Side-chain changes in an antibody Fv against phosphoglucosamine mutase

Target, from an Actinomycetes phosphoglucosamine mutase: MTVLPQELINVSVADKHAVAQAVSVKQAVADAEAELGERGRVLLRPSGTEQLVRVMVEATTLEAARGTAQRIADIVAKPLS

Starting Fv: VH: QVQLQESGPGLVKPSETLSLTCTVSGFLDEDDDYHWVRQAPGKGLEWLGVIFTDGKAFYNTPFTSRLTISVDTSKNQFSLKLSSVTAADTAVYYCARSDDAYFDHWGQGTLVTVSS VL: EIVLTQSPDFQSVTPKEKVTITCRASQSVVDELHWYQQKPDQSPKLLIKHASTLLSGIPSRFSGSGSGTDFTLTINSLEAEDAATYYCQQGRRTPWTFGQGTKLEIK

This is the structural model for those sequences.
């Protein structure tokens, strides 16, 4: 079994549950999944005890995994408005 | 209090597979992440990988071809297999827990020696 | 991969003096920088999480500061029991990495 390139970024946030449910964040995840296709994976998971969100991306290249993870992390980090 | 305990053979021959198990007191919390970290004698700490309770794992880059981490939630265990070992894999192996990427709970560590 | 470089590698110190250890990251880790103490034949012990948050039960002589790429662990009024090796570790992005360590010995 070949392990696909992967990246995980932890993002501190004021309200992990509100961010995880935000329309902008959900849209960013959906866009990333569409761009990466069937072989890509995006998982956004709030921490159990800390105010942070884990952004996890698996893609066919490390560059794609890192770029996608960073793009989603930047959106997660923005204040909700 | 959560306790972690490593177990497995302390001596492994070169080219064979190093296999360790970590037993977690209580249950494997799905909000937590379970890690392996090693330390060669007299050297620093090296993160090997993490597994989530759903079985998804992330590995440090040099180990992606040789390392498998697995989880058995019914036994409250997660395991490490490192194939094709050499003397460079001699180290103390720690299991650890976090729900962020800081390690607030560590096992006591187990020394694995790779020797003919 | 984010490389963490600690300074100094080794320091011999007199009790009651202030000790400063630095950790520099090759790229920003924001505040996901953590400090550990390790005594001989023991597991690492988490001292400080998120650059500056002291864990419960850790003496107040320990403190941490910094953000981004430059971080500092400070021990005010060093005690003999503080002789150990200290590691920084980043949790911003995989792979998680540790600094090479700073060994403190008592004169």
């Amino acid at each position: 079994m070949t392990v696909l390139p992967q990246e995980l970024i932890n993002v501190s946030v004021a309200d992990k549950h509100a961010v995880a449910q935000a329309v902008s964040v959900k849209q960013a995840v959906a866009d990333a999944e569409a761009e990466l296709g069937e072989r890509g994976r995006v998982l956004l998971r709030p921490s159990g005890t800390e105010q942070l969100v884990r952004v996890m991306v698996e893609a066919t290249t490390l560059e794609a995994a890192r770029g996608t993870a960073q793009r989603i992390a930047d959106i997660v980090a923005k204040p909700l408005s | 209090q959560v306790q972690l305990q490593e177990s497995g053979p302390g001596l492994v021959k070169p080219s064979e597979t190093l296999s360790l198990t970590c037993t977690v007191s209580g249950f494997l919390d799905e909000d937590d992440d379970y890690h392996w970290v090693r330390q060669a004698p007299g050297k620093g700490l090296e993160w090997l990988g993490v597994i989530f309770t759903d079985g998804k794992a992330f590995y440090n880059t040099p180990f992606t071809s040789r390392l498998t981490i697995s989880v058995d939630t019914s036994k409250n265990q997660f395991s490490l297999k490192l194939s094709s070992v050499t003397a460079a894999d001699t180290a103390v192996y720690y299991c650890a827990r976090s729900d962020d990427a800081y390690f607030d709970h560590w096992g006591q560590g187990t020394l694995v020696t790779v020797s003919s | 991969e984010i490389v963490l470089t600690q300074s100094p590698d080794f320091q011999s110190v007199t009790p009651k003096e202030k000790v400063t250890i630095t950790c520099r990251a090759s790229q920003s880790v924001v505040d996901e920088l953590h400090w550990y103490q390790q005594k001989p034949d023991q597991s690492p012990k988490l001292l400080i999480k998120h650059a500056s948050t002291l864990l419960s039960g850790i003496p107040s002589r320990f403190s941490g500061s910094g953000s981004g790429t430059d971080f500092t662990l400070t021990i005010n009024s060093l005690e003999a029991e503080d002789a150990a090796t200290y590691y920084c570790q980043q949790g911003r992005r995989t792979p998680w990495t540790f600094g090479q360590g700073t060994k403190l010995e008592i004169k």

The site consists mainly of target strands, including Q6 to S12, R45, L52, R54 and M56, together with the loop from S47 to E50. Light CDR3 pairs with the backbone of target L8 and N10, heavy CDR2 covers target L8 and M56, and heavy CDR3 meets the loop. Numbering is sequential along each chain.

All structures and outcomes here are computed rather than measured, with each change judged by how a structure prediction scores the interface. Each mutant is compared with its parent, the best design so far.

1. Heavy D100P/Y102F scores level with the parent. Proline removes a negative charge near target E50 and still lies against E50 and L52. Phenylalanine loses the hydrogen bond to target E50, while light H50 gains one. The effects may cancel, and neither change is kept.

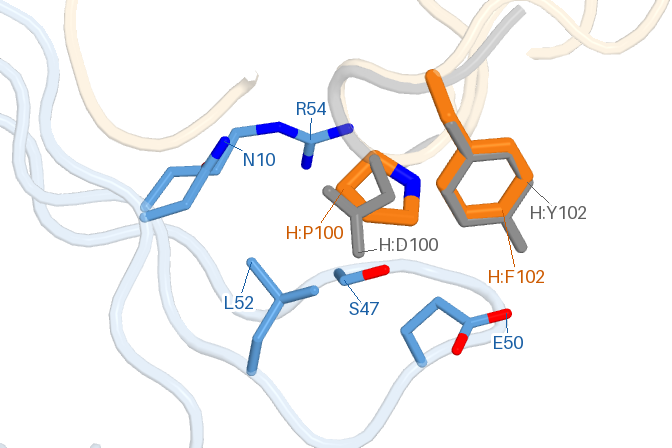
Heavy D100P/Y102F beside target N10, S47, E50, L52 and R54, with old side chains gray, new ones orange and target residues blue. These views use one predicted model apiece and draw its polar contacts as dashes; only those that persist from model to model count as bonds in the text.

2. Heavy E30S with light R93W is far inferior by the score. In the parent, heavy E30 only grazes target R45, whereas light R93 forms a salt bridge with target E7, rests on I9 and hydrogen-bonds to Q70. The mutant cannot be placed reliably. The old contacts make the light change the likelier cause, but the pair cannot establish that.

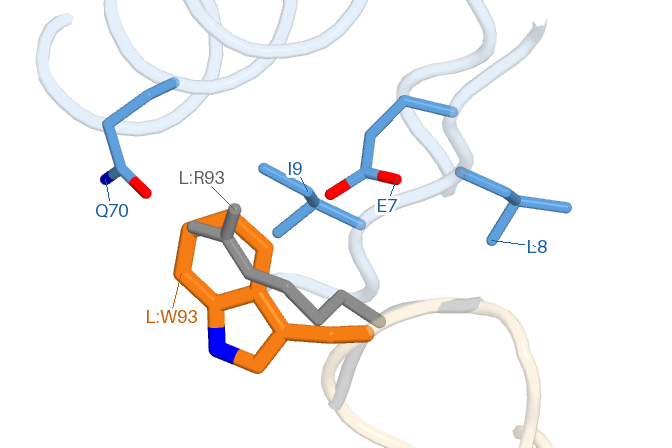
Light R93W, laid onto the parent's pose, with target E7, L8, I9 and Q70.

3. Heavy F58Y leaves the score essentially unchanged. Either ring sits against target Q6, L8 and M56, and the added hydroxyl finds no partner. The parent keeps phenylalanine.

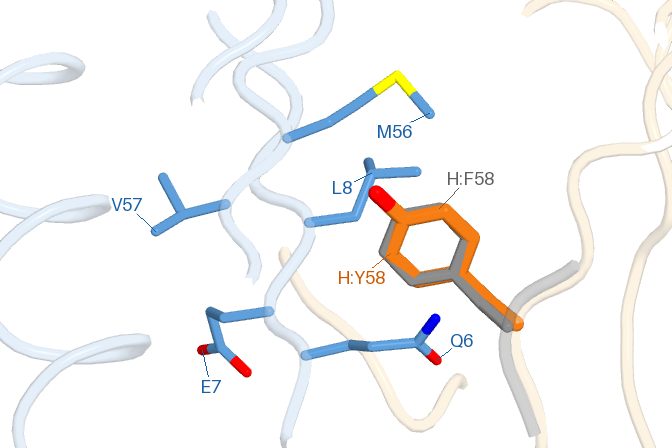
Heavy F58Y with target Q6, E7, L8, M56 and V57.

4. With heavy F58Y and light W96L, the modelled interaction gets much weaker, and no dependable pose emerges. Since heavy F58Y alone is neutral, suspicion falls on losing light W96, which contacts target L8. Leucine may be too small to replace its broad ring.

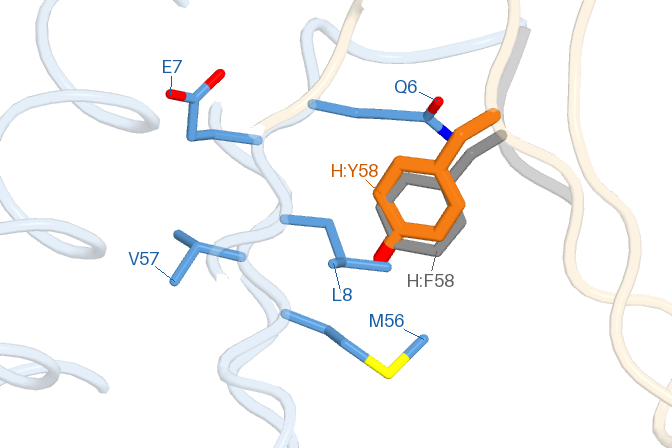
Heavy F58Y in the double mutant, with target Q6, E7, L8, M56 and V57.

5. Heavy D33Y/A57Q is greatly inferior to the parent by the score. Heavy D33 normally forms a salt bridge with target R54, and the backbone of heavy A57 hydrogen-bonds to target Q6. Losing the charge pair is a plausible cost, but the mutant's placement is too uncertain to show what either change does.

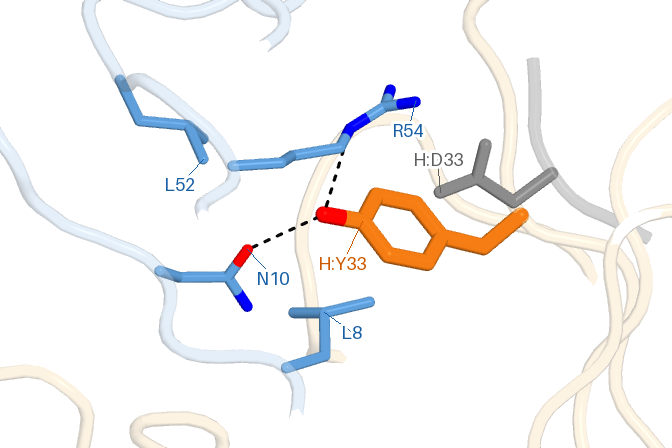
Heavy D33Y with target L8, N10, L52 and R54.

6. Light R93Y makes the modelled interaction far weaker, leaving no trustworthy pose. This time the position is isolated. Tyrosine cannot reproduce arginine's salt bridge to target E7, and its rigid ring may fit poorly beside target I9 and Q70.

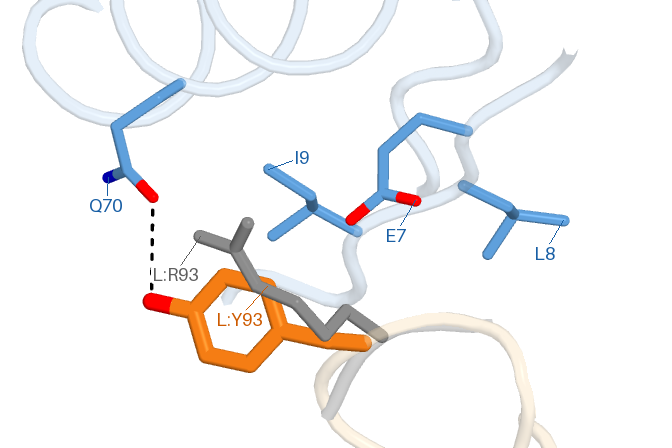
Light R93Y with target E7, L8, I9 and Q70.

7. Heavy A57Y with light G91A makes no appreciable difference to the score. Their respective hydrogen bonds to target Q6 and N10 persist, presumably because they use the binder's backbone. The tyrosine reaches target V3, while heavy K56 trades its salt bridge with target E58 for contact with R41. The starting design remains the parent.

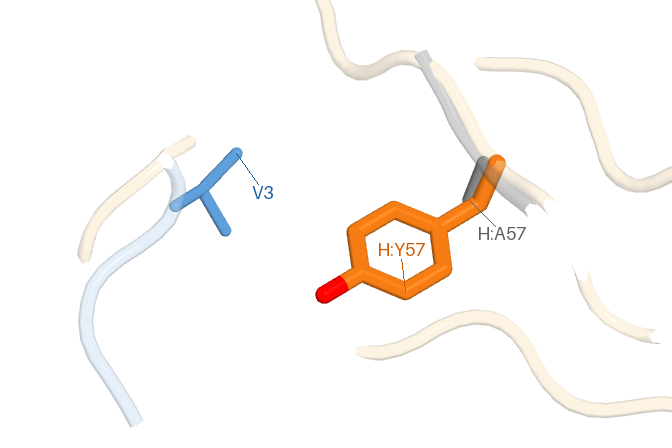
Heavy A57Y with target V3.

8. Heavy D100S is superior by the score. The aspartate sits close to target E50, like charge against like. Serine stays against target L52 and gains a backbone hydrogen bond to N10, while heavy D99 gains a hydrogen bond to target S47. Relief of repulsion probably helps, although mutant 1 also removes this charge without benefit, so the new bonds may matter too. This mutant becomes the parent.

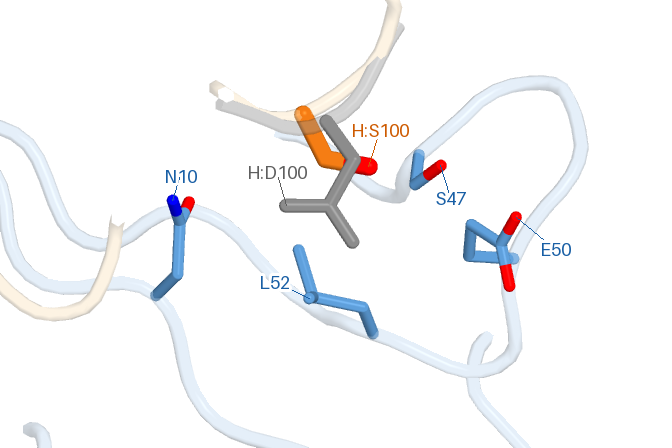
Heavy D100S with target N10, S47, E50 and L52.

9. Heavy D33Y weakens the modelled interaction. Tyrosine lies against target R54 and hydrogen-bonds to it and to N10, but the salt bridge is gone. Heavy CDR3 also loses hydrogen bonds to target N10, S47 and T49. A compact acid appears to suit this position better than a bulky neutral ring, and the aspartate stays.

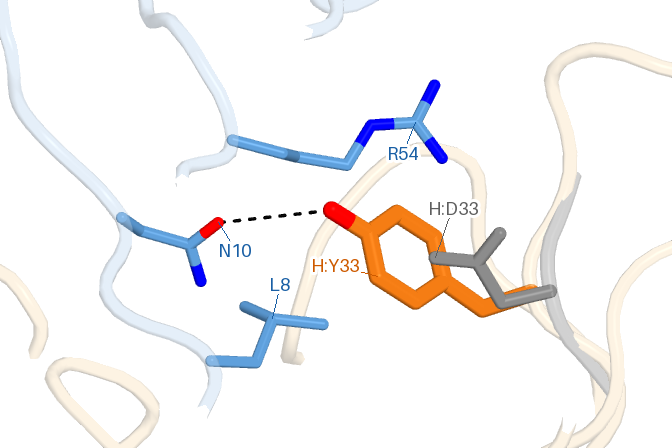
Heavy D33Y with target L8, N10 and R54.

10. Light R93M ties with the parent. Methionine gives up the salt bridge to target E7 and the hydrogen bond to Q70, but lies along E7 and I9, and the backbone of light T94 gains a bond to target E7. The positive charge therefore seems dispensable in this parent, suggesting that shape is the trouble in mutant 6. Arginine is retained.

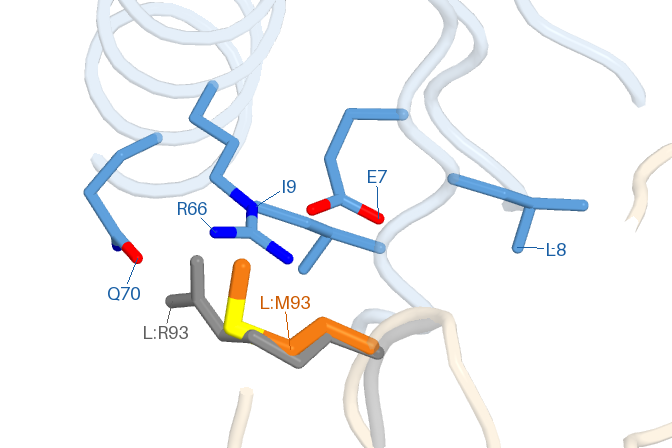
Light R93M with target E7, L8, I9, R66 and Q70.

11. For heavy D54W with light R93H, the score holds about steady. Tryptophan replaces the salt bridge to target R45 with packing against L43 and R45. Histidine hydrogen-bonds to target E7 and still touches I9, so a small ring can fit here. The new contacts may offset the lost charge pairs, but neither change is carried forward.

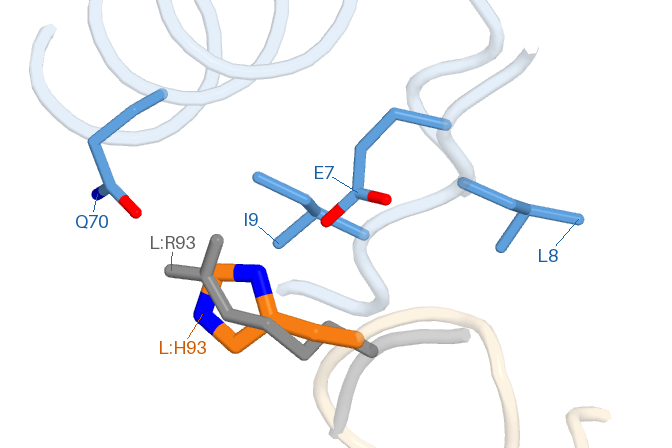
Light R93H with target E7, L8, I9 and Q70.

12. With heavy K56L/D99N, the modelled interaction gets stronger. Leucine exchanges lysine's salt bridge to target E58 for nonpolar contact with M56. Asparagine gives up aspartate's hydrogen bonds to target S47 and T49, and its backbone bonds to R54. Better hydrophobic cover and less negative charge near target E50 are both plausible reasons, though the two changes are not tested apart. Both enter the parent.

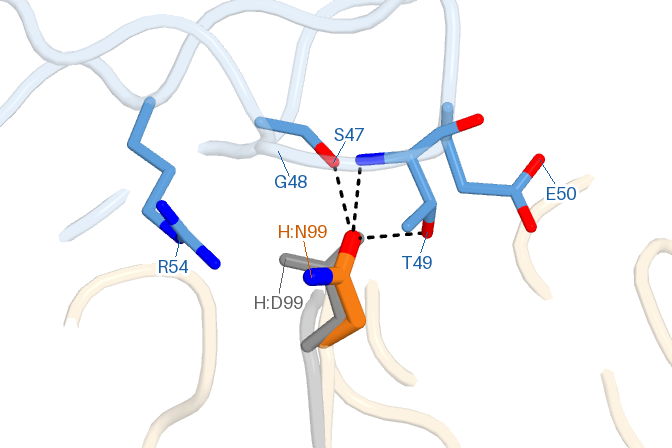
Heavy D99N with target S47, G48, T49, E50 and R54.

13. Heavy F58Q is inferior by a wide margin in score. Phenylalanine spans target Q6, E7, L8 and M56, whereas glutamine touches only Q6 and L8. Heavy A57 and Y59 also lose their backbone bonds to target Q6, and heavy Y59 leaves target V3. Given that tyrosine is tolerated, an aromatic ring seems to hold this stretch of heavy CDR2 against the target.

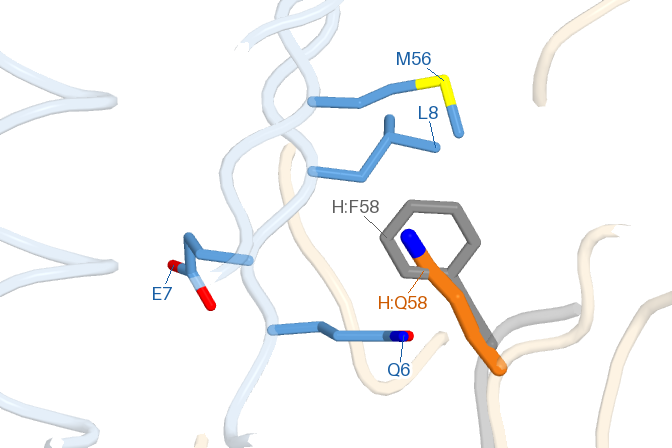
Heavy F58Q with target Q6, E7, L8 and M56.

14. Heavy D32Y strengthens the modelled interaction. The aspartate has no consistent partner, while tyrosine rests on target T49. Heavy S100 gains hydrogen bonds to target N10 and R54, and heavy N99 meets target E50, although light K49 loses its salt bridge to that residue. The ring may help seat the heavy chain on the target loop. The change is kept.

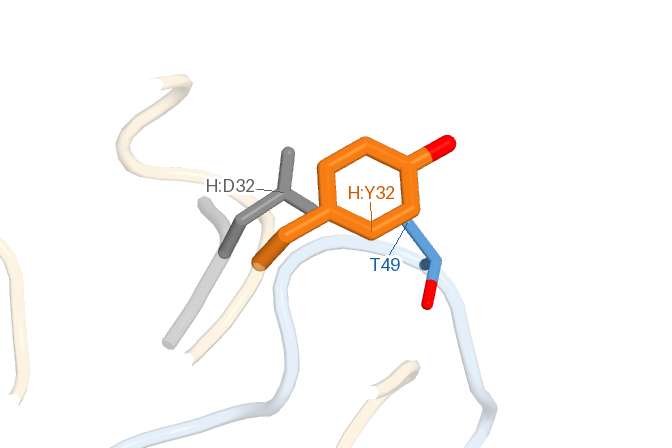
Heavy D32Y with target T49.

15. Heavy A57T scores much like the parent. The backbone bond to target Q6 persists, and the threonine side chain adds no contact of its own. As in mutant 7, this position seems to work mainly through its backbone. Alanine stays.

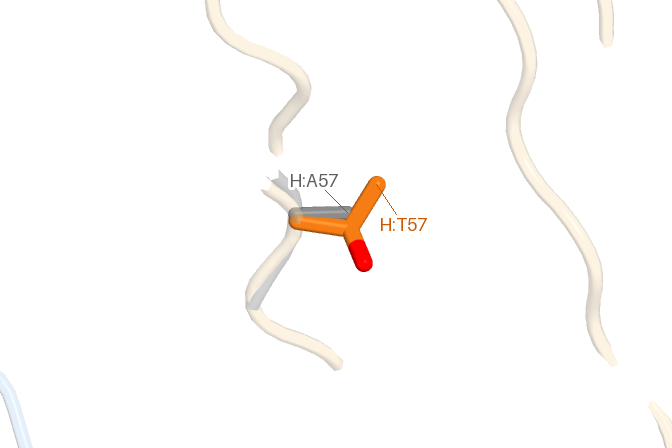
Heavy A57T, with no target residue near enough to draw.

16. Heavy Y32S/N99P is inferior by the score. Serine no longer reaches target T49, and proline loses contact with target E50, though its backbone bonds to R54. Heavy S100 also loses its hydrogen bonds to target S47 and R54. The missing ring, proline's constraint on the loop, or both could be responsible, and the parent stands.

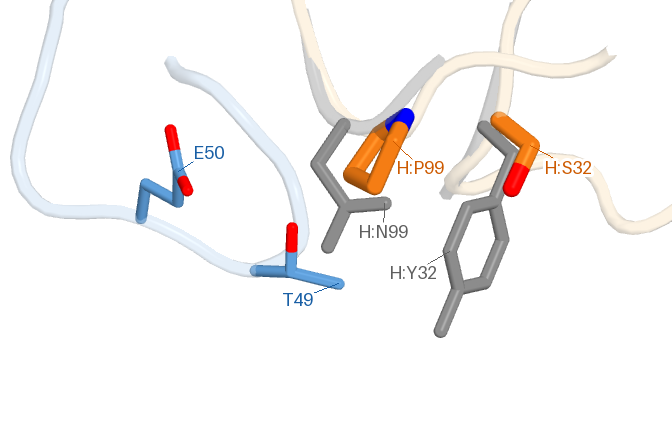
Heavy Y32S/N99P with target T49 and E50.

The best design overall is mutant 14, which carries heavy D32Y/K56L/D99N/D100S and an unchanged light chain. It is far superior to the start by the score, and its interface is predicted with confidence.

Final Fv: VH: QVQLQESGPGLVKPSETLSLTCTVSGFLDEDYDYHWVRQAPGKGLEWLGVIFTDGLAFYNTPFTSRLTISVDTSKNQFSLKLSSVTAADTAVYYCARSNSAYFDHWGQGTLVTVSS VL: EIVLTQSPDFQSVTPKEKVTITCRASQSVVDELHWYQQKPDQSPKLLIKHASTLLSGIPSRFSGSGSGTDFTLTINSLEAEDAATYYCQQGRRTPWTFGQGTKLEIK

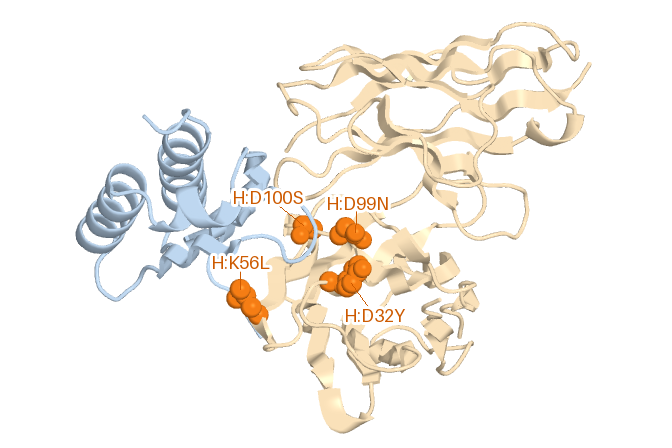
The final complex, with the target pale blue, the binder pale orange and the side chains that differ from the start as orange spheres.

For this target, the predictions favor a binder that grips the strand from Q6 to N10 with backbone hydrogen bonds, supplied by light G91, R92 and T94 and heavy A57 and Y59. Over target L8 and M56 they favor an aromatic ring at heavy 58, either phenylalanine or tyrosine. Around the target loop and R54 they favor tyrosine at heavy 32, aspartate at heavy 33 and a small, neutral serine at heavy 100. Nonpolar leucine at heavy 56 and uncharged asparagine at heavy 99 are supported only as a pair. Light 93 accepts arginine, methionine or, alongside heavy D54W, histidine.

The predictions argue against crowding acids near target E50, replacing the heavy 58 ring with glutamine, or putting tyrosine at heavy 33 or light 93. On the less direct evidence of double mutants, they also disfavor tryptophan at light 93 and shrinking light W96 to leucine.